How can a small helical protein grip a surface where long, charged side chains lie among histidines and scattered nonpolar groups? Covering such a surface displaces water, a cost that new contacts must repay. The target is an AraC transcriptional regulator from Pasteurellaceae, and the binder is a 78-residue minibinder that meets it with two helices.

Target sequence: MIKSLDKLVQLAQVSGGINVQCHFQGEWLVQHQCQAAQAIVHIVVAGTGWLKLANETHYRPLKQGDIVLLSRSTSHQLSYHQQYNGVSLLPSIEQKGGIQIRKIHNGQGNELELFCACFHYEPQSELFSSLPDCLWLNLPNQVLQPVLSLLQLEIAQNETASQQVIDCLSTVLLIEILRRYLLQQPDDVGGVLRGIHDHRLNQLIQKILHAPEQDWSIEMMVKQSPISRAQLMRLFKQKIGQSPHAFVHKIRLQKAAQLLKHSANSVLAVALSVGFLSETHFSKAFKQLYGISPSAYRREH

Starting binder: MSKFEQYEEEEKKYDELANKAADLFDELDKLTPGGVVSPEKYQEYVDINDEIDRVEKEYDRSYRRLKRLLMEIAEEEQ

The predicted pose of the binder on its target:
């Protein structure tokens, strides 16, 4: 499980982090609109509030220590009351380095203090497509408090390279959120995460993620797993939603995208390293998945 | 039709055959609770196994065609 998460996070090419600190008091409502290829995290530092997803009719309570991950930045609103019909309020904004401190003071009581993060990821990522739209959880104080303390210190000091430190700490939080969520063995994951939770597929998926360039024929997959050919085909369709071949093909292209961004290797060298035999075949498959050529992808990064 | 177009068409067929095989294996499992087929369902069991045999042979032929097309494409690039 942990080794698979490491590879999935690498393939997702996550960037960004905490960029907003919110202080709300009184009667307040805040709207958030979805944006493509983004995840939003709300971390409740203090107080209480309510959150409603745009596609739901009810509010869910927020309390200190709660964490909400919106894996595709689903539109939502935050409110002081579970039956609020009022107008969204504009916060006052103070910029402190890369962090916006947003405040709404509209009366007494109903306080909520948040850290908010925005993460960007590759839209073709197996990780985020396998997560539900909304994850709701708590982190243990032993994990959460040290990271929050370092974040608060870094925001207060606002020294050179402060945003890079905040982004690193934010990534630590994201990984801990994912670990905690996955250890709960959730029923609402799909795709590759559902496959990793299945004890019959777990080791095979780990081997494919580790070395997608190997010759992953159906015979080799059966040889490398405790399951029959029939079970393997059934489980890939039922759990992952892709044929065995299609899964390997997509992982190879995602690893190629990472190599194009983070190395100076030629397009041919990248293609060969992820298991393609032909640069031309690789370039067409890459463009079909990503919409642009490998060379163009490298230039945009 | 270029070799790349032939490969892409065969690749789609290969993936469809894998999914068809998965569906047939699911149906076979429903006919054999506990690994046993009832006498009333025996002909259906035989028919599904025959279809599985056809699909698996076609899957293996499709794989060989994919490998051949890849090797031809690689040779043309040399």
């Amino acid at each position: 499980m942990i080794k698979s998460l490491d590879k999935l996070v690498q393939l997702a090419q996550v960037s960004g982090g905490i960029n907003v600190q919110c202080h709300f008091q009184g009667e307040w409502l805040v709207q958030h609109q979805c944006q493509a290829a983004q995840a939003i995290v709300h971390i409740v530092v203090a107080g209480t509030g309510w959150l409603k997803l745009a596609n739901e009719t009810h509010y869910r309570p927020l309390k200190q220590g709660d964490i909400v991950l919106l894996s595709r930045s689903t539109s939502h609103q935050l409110s002081y009351h579970q039956q609020y019909n009022g107008v969204s309020l504009l916060p006052s904004i103070e910029q402190k380095g890369g962090i916006q401190i947003r405040k709404i003071h509209n009366g007494q009581g109903n306080e909520l203090e948040l850290f908010c993060a925005c993460f960007h990821y590759e839209p073709q990522s197996e990780l985020f497509s396998s997560l539900p739209d909304c994850l709701w959880l708590n982190l243990p104080n032993q994990v959460l408090q040290p990271v929050l303390s370092l974040l608060q210190l870094e925001i207060a000091q606002n020294e050179t390279a402060s945003q890079q430190v905040i982004d690193c700490l934010s990534t630590v939080l994201l990984i801990e959120i994912l670990r905690r969520y996955l250890l709960q063995q959730p029923d609402d994951v799909g795709g590759v995460l559902r496959g990793i939770h299945d004890h019959r597929l777990n080791q095979l998926i780990q081997k494919i993620l580790h070395a997608p360039e190997q010759d992953w024929s159906i015979e080799m997959m059966v040889k490398q797993s405790p399951i029959s050919r029939a079970q393997l085909m059934r489980l890939f369709k039922q759990k992952i939603g892709q044929s065995p071949h299609a899964f390997v093909h997509k992982i190879r292209l995602q690893k190629a995208a990472q190599l194009l961004k983070h190395s100076a290797n030629s397009v041919l060298a990248v293609a060969l390293s992820v298991g393609f035999l032909s640069e031309t075949h690789f370039s067409k498959a890459f463009k079909q998945l990503y919409g642009i050529s490998p060379s163009a992808y490298r230039r945009e990064h | 039709m270029s070799k790349f177009e032939q490969y892409e068409e065969e690749e789609k067929k290969y993936d469809e055959l894998a999914n068809k095989a998965a569906d047939l294996f699911d149906e076979l499992d429903k006919l054999t609770p506990g690994g046993v087929v009832s006498p009333e369902k025996y002909q259906e069991y035989v028919d599904i196994n025959d279809e599985i045999d056809r699909v698996e042979k076609e899957y293996d032929r499709s794989y060989r065609r994919l490998k051949r097309l890849l090797m031809e494409i690689a040779e043309e690039e040399q």

All structures and changes in binding described here are computed predictions, with no measurement behind them. Each trial edits the parent sequence, meaning the best design so far. Residues numbered up to 78 are the binder's, and those above 200 are the target's.

Problem 1. What does D15S+L70E+I73M, spread over both helices, do to the starting design?

Solution. The modelled interface improves. S15 keeps the hydrogen bond that D15 makes to the target's S243, with less packing. L70 rests against H281, whereas E70 only grazes it and L277. Meanwhile M73 reaches H281, where I73 only skims S278, and packing against T280 passes from F4 to E77. Flexible methionine may be a good cover for the histidine ring, but no edit is tested alone. All three enter the parent sequence.

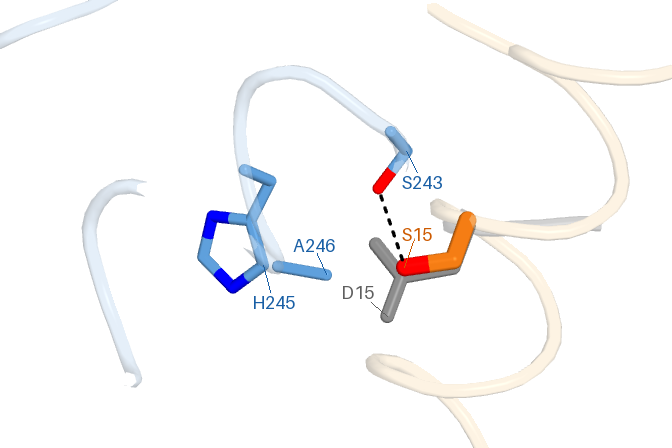
D15S beside target S243, H245 and A246, with the old side chain gray, the new one orange and target residues blue. Here and below, any dashes link polar atoms that lie close in one sampled model; a bond that most other predictions lack is treated as absent in the text.

Problem 2. How does E11K+S15D+F25Y, all in helix 1, fare?

Solution. It ranks lower. K11 still lies against H245, but trades the glutamate's hydrogen bond to that residue for one to H249. D15 bonds to S243 as serine does, and Y25 adds M233 to its contacts with A230 and R234. The charge reversal or the restored aspartate could be responsible. The parent sequence stays.

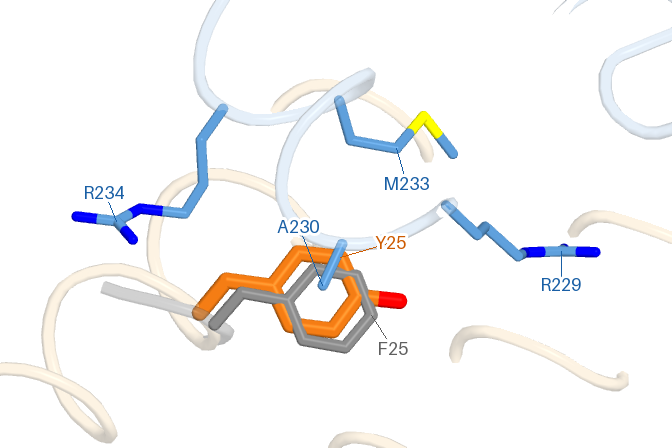
F25Y with target R229, A230, M233 and R234.

Problem 3. What follows from F4Q+A74T, near the two ends of the binder?

Solution. The design ranks far lower and is dropped. In the parent sequence, F4 lies across H281, K284 and A285, and A74 touches L277. The variant cannot be placed reliably, so its contacts are unknown. Making both nonpolar side chains polar plausibly loosens this end of the interface.

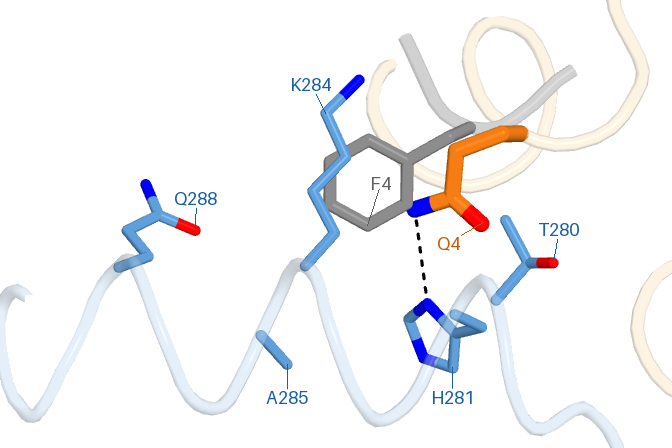
F4Q with target H281, K284 and A285.

Problem 4. What is the effect of F4S+E8H, a turn apart in helix 1?

Solution. The modelled interaction gets weaker, and neither edit is kept. H8 preserves the hydrogen bond from E8 to Q288. S4, however, touches only K284, giving up H281 and A285, and E77 no longer rests on T280. Serine is too small to cover what a phenyl ring covers, which makes position 4 the likelier cause.

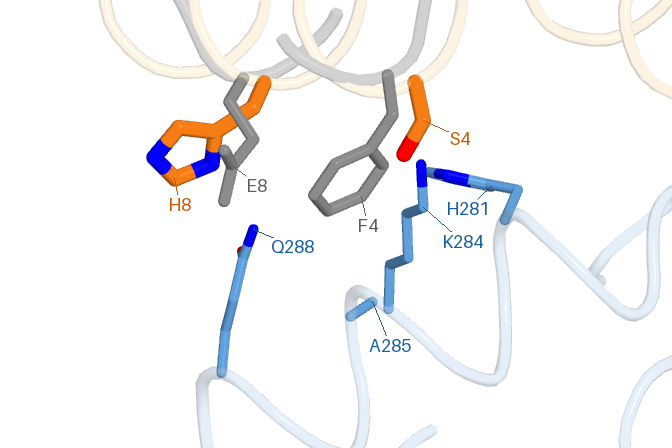
F4S+E8H with target H281, K284, A285 and Q288.

Problem 5. What happens with E8Q alone, in helix 1?

Solution. The binder is predicted to bind more tightly, and Q8 joins the parent sequence. Both side chains hydrogen-bond to Q288, so the contacts do not explain the gain. Glutamine has the same reach without the charge, and may be cheaper to withdraw from water beside a neutral partner.

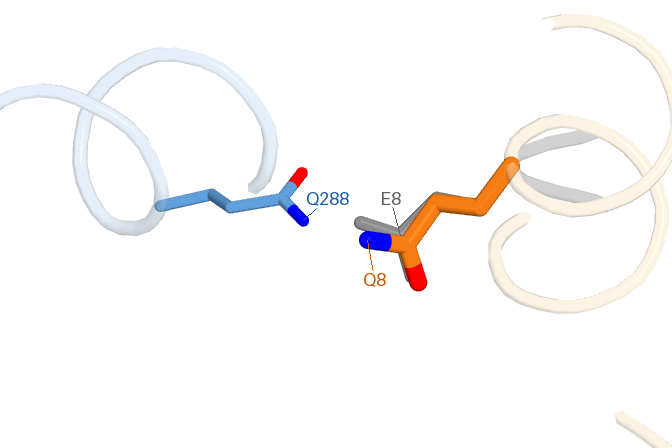
E8Q with target Q288.

Problem 6. How does the complex respond to E11D+K67M, one edit in each helix?

Solution. The modelled interface deteriorates sharply. The shorter D11 loses the hydrogen bond and close packing with H245. M67 cannot form the lysine's salt bridge to D215 and merely brushes H245, while Y63 also loses its bond to D215. New contacts from Y7 and L66 to H245, and from E70 to L277, apparently fail to replace these polar pairings. Both edits are discarded.

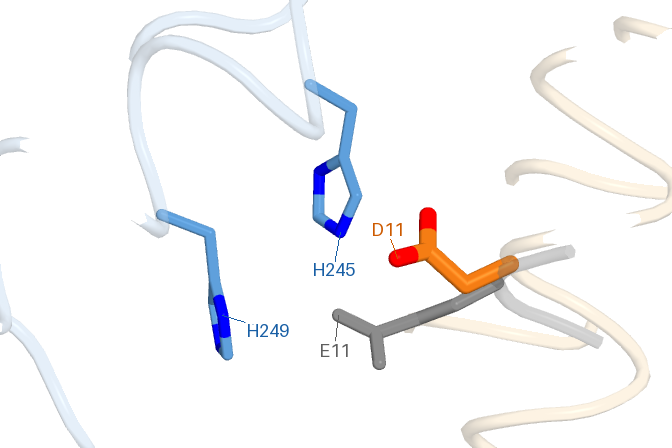
E11D with target H245 and H249.

Problem 7. What comes of A22T+E70F, which enlarges a side chain on each helix?

Solution. It ranks far below the parent sequence, which stands. Beforehand, A22 sits against K237 and E70 lies at the fringe of L277 and H281. Afterwards there is no trustworthy arrangement of the complex to inspect. Branched threonine might crowd the alanine's space or strain the helix, but the phenylalanine could also be at fault.

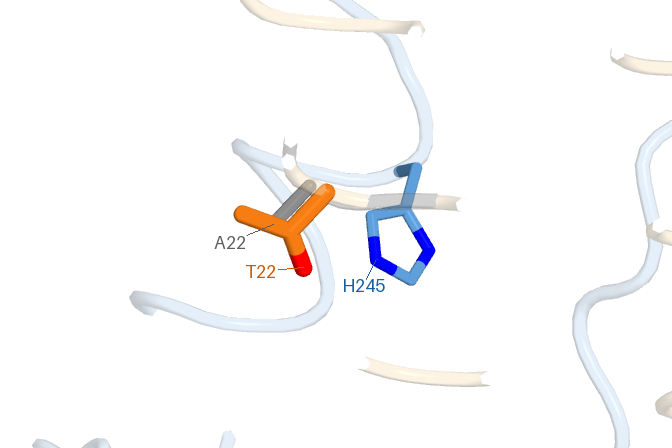
A22T near target H245, with the old binder laid onto the new pose.

Problem 8. Where does F4K+E11Y+D60K, involving both helices, rank?

Solution. Much lower, so nothing carries forward. The edits remove the F4 ring from H281, the E11 carboxylate from H245 and the D60 charge from R229. The new placement is too uncertain to assign contacts. Lysine at 60 could suit nearby E219 but would be expected to repel R229, and any of the three edits may contribute.

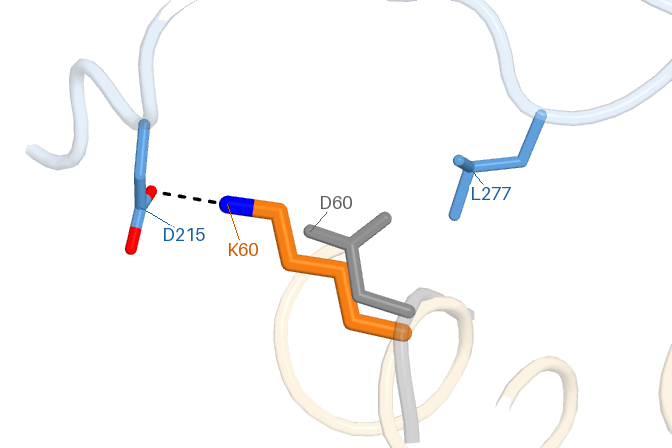
D60K near target D215 and L277, with the old binder superimposed on the new pose.

Problem 9. Does D23E, in helix 1, make a difference?

Solution. It is predicted to destabilize the complex. D23 forms a salt bridge with K237, while E23 finds no lasting partner. The charge is identical, so the extra methylene probably carries the carboxylate out of position or leaves it too mobile. Aspartate stays.

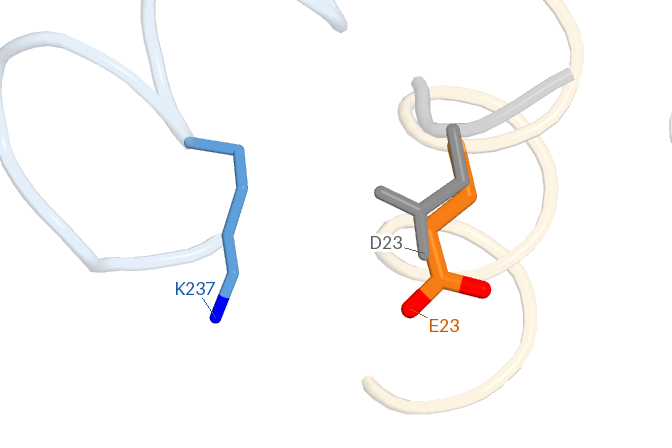
D23E with target K237.

Problem 10. What results from Y7H+D26Q+E56Y, spanning both helices?

Solution. The modelled interaction gets much weaker. H7 lies on H281 as the tyrosine does. Q26 loses the salt bridge to R234 and the hydrogen bond to Q238, and Y56 replaces a salt bridge to R229 with packing against R229 and M233. F25 also slips off M233, and D29 loses its packing against R234. Removing acids from both arginines is a likely cause. The parent sequence is retained.

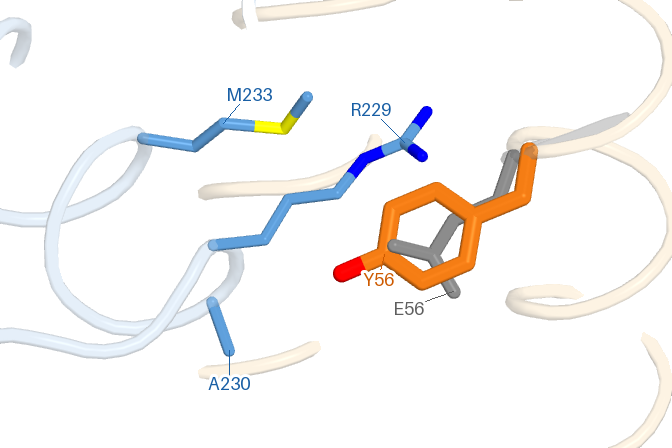
E56Y with target R229, A230 and M233.

Problem 11. How does D29E+Y63F, a conservative edit in each helix, compare with the parent sequence?

Solution. It is predicted to bind more weakly and is set aside. E29 still touches R234 but lacks the aspartate's salt bridge. F63 stays against S217 but has no hydroxyl to offer D215. Each position keeps its packing and loses a polar link, suggesting that at least one of those links matters.

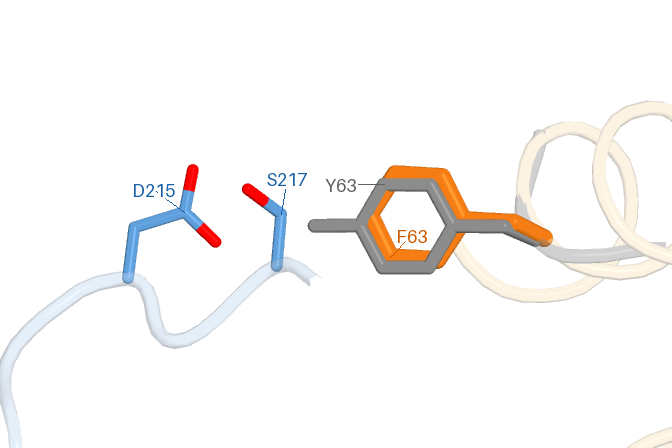
Y63F with target D215 and S217.

Problem 12. What does Q8N do in helix 1?

Solution. The design ranks lower, so Q8 remains. Asparagine still hydrogen-bonds to Q288, leaving the difference unexplained by contacts. Since glutamate and asparagine both trail glutamine, the position may prefer a neutral amide with the longer reach.

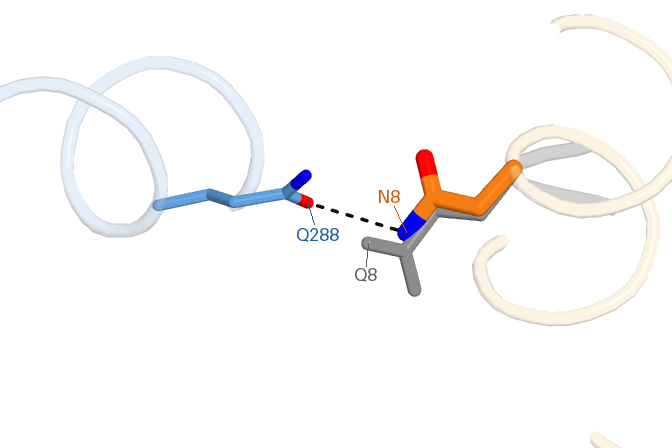
Q8N with target Q288.

Problem 13. What is the outcome of K67R, in helix 2?

Solution. The modelled interface deteriorates. K67 forms a salt bridge with D215, whereas R67 scarcely meets it. The broad guanidinium group seemingly fits this spot less well than lysine's compact amine, despite the equal charge. Lysine is kept.

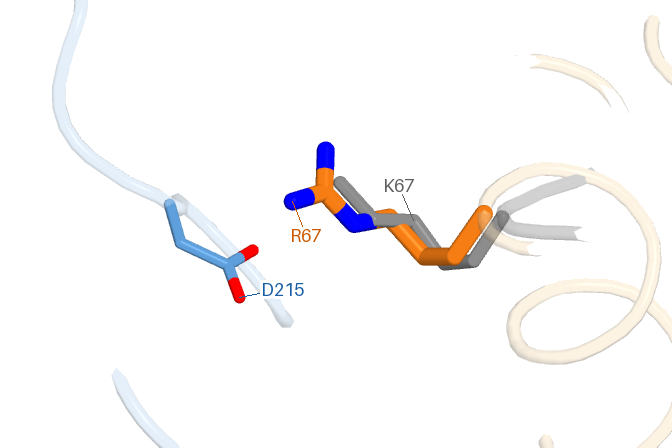
K67R with target D215.

Problem 14. How does Y59W+D60Y, at adjacent positions in helix 2, fare?

Solution. The pair is predicted to destabilize the complex greatly and is rejected. W59 keeps I218 and M233 and adds R229. Y60 lies against E219 and R229 and hydrogen-bonds to E219, relieving a like-charge pairing but sacrificing the R229 salt bridge. Elsewhere Y7, Y14 and A21 gain contacts, while D29 loses packing on R234. The missing salt bridge or the added bulk may outweigh all the new contact.

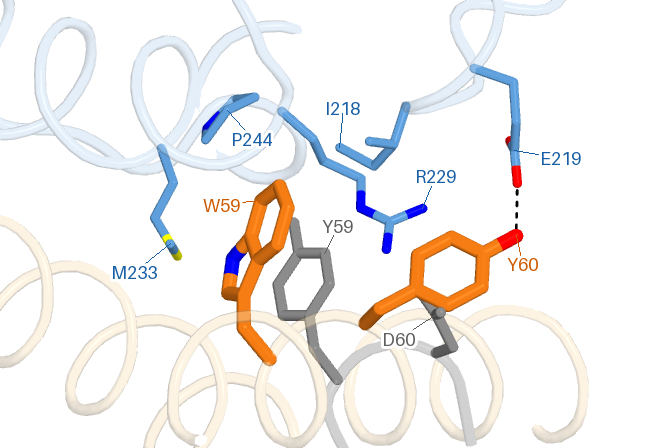
Y59W+D60Y with target I218, E219, R229 and M233.

Problem 15. What happens with F25Y+A74L, at opposite ends of the interface?

Solution. The modelled interaction gets stronger, and both edits enter the parent sequence. L74 extends the alanine's contact with L277 to S278. Y25 keeps A230 and R234 but leaves M233, and A22 gains contact with R234. Fuller coverage of the target loop by leucine is a plausible reason. F25Y also appears in the lower-ranked trial 2, and its own effect is never isolated.

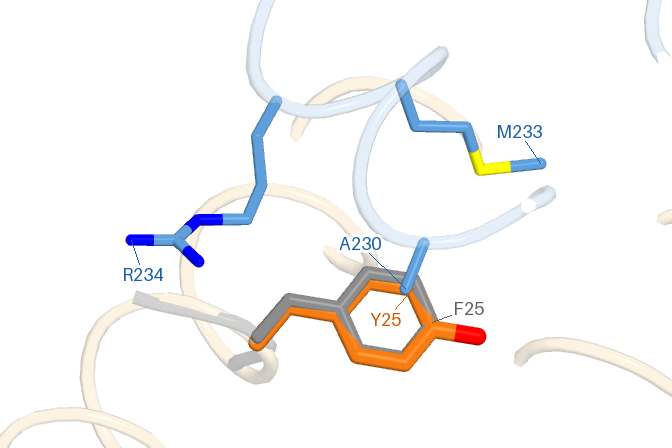
F25Y with target A230, M233 and R234.

Problem 16. What is the effect of Q8N+D26M, both in helix 1?

Solution. The ranking is essentially unchanged, and the parent sequence stays. N8 keeps the bond to Q288, and M26 exchanges the R234 salt bridge for packing along R234 and Q238. E11 gains a hydrogen bond to H249, while A22 leaves R234. Because Q8N alone ranks lower in an earlier background, methionine may be compensating, which suggests that position 26 need not be acidic.

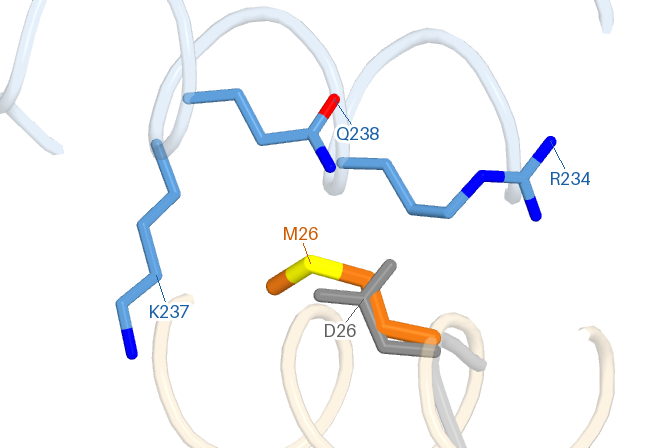
D26M with target R234, K237 and Q238.

Problem 17. What follows from M73E, in helix 2?

Solution. The binder is predicted to bind far more weakly, so M73 stays. Methionine simply rests on H281, whereas glutamate touches T280 and H281, hydrogen-bonds to H281 and forms a salt bridge with K284. Y7, Y14 and Y25 also gain contacts, while E77 loses both its bond to the E279 backbone and its closeness to that residue's charge. These changes do not readily explain so large a loss. Perhaps partly burying a carboxylate costs more than its new bonds return.

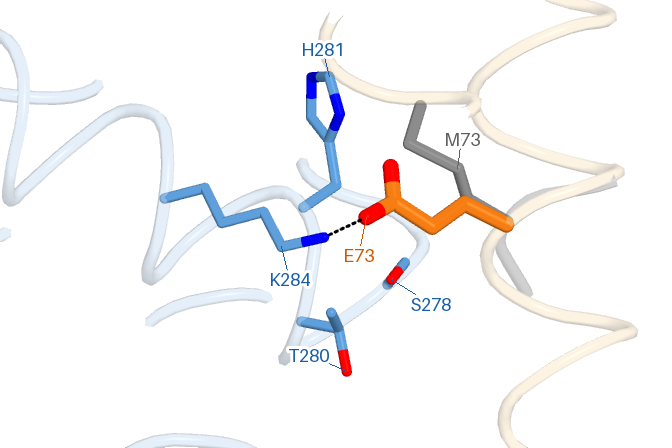
M73E with target S278, T280, H281 and K284.

The best design comes from trial 15. It carries E8Q+D15S+F25Y+L70E+I73M+A74L, ranks far higher than the start and has a confidently predicted interface.

Final binder: MSKFEQYQEEEKKYSELANKAADLYDELDKLTPGGVVSPEKYQEYVDINDEIDRVEKEYDRSYRRLKRLEMEMLEEEQ

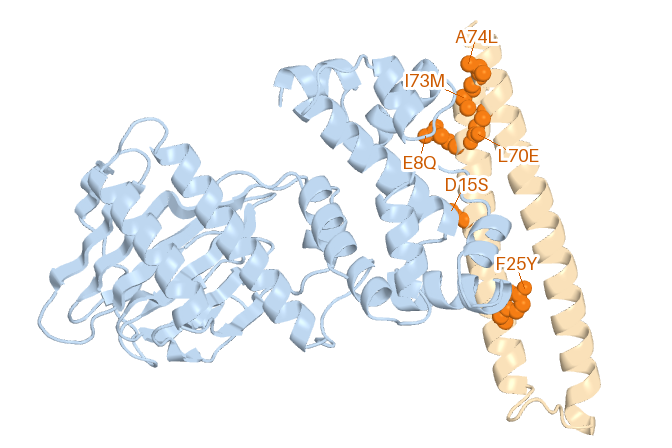
The final complex, with the target pale blue, the binder pale orange and side chains that differ from the start as orange spheres.

Against this target, the predictions favor nonpolar cover around H281 and the neighboring loop, supplied by the rings of F4 and Y7, methionine at 73 and leucine at 74. They favor hydrogen-bonding groups of suitable reach: glutamine at 8 for Q288 and, on evidence from combined edits, E11 for H245, S15 for S243 and Y63 for D215. Around A230 and M233, small A22 and aromatic Y25 and Y59 provide packing. Acids face the surrounding basic residues, with D23 at K237, D29 at R234, and E56 and D60 at R229, while position 26 appears to accept aspartate or methionine.

The predictions disfavor glutamate at 73, and designs that put a polar residue at 4 or trade the acids facing R229 for aromatics. They also discourage apparently mild swaps of length or shape such as D23E, Q8N and K67R. In these models, a side chain's fit and its surroundings are a better guide than how much of the target it touches.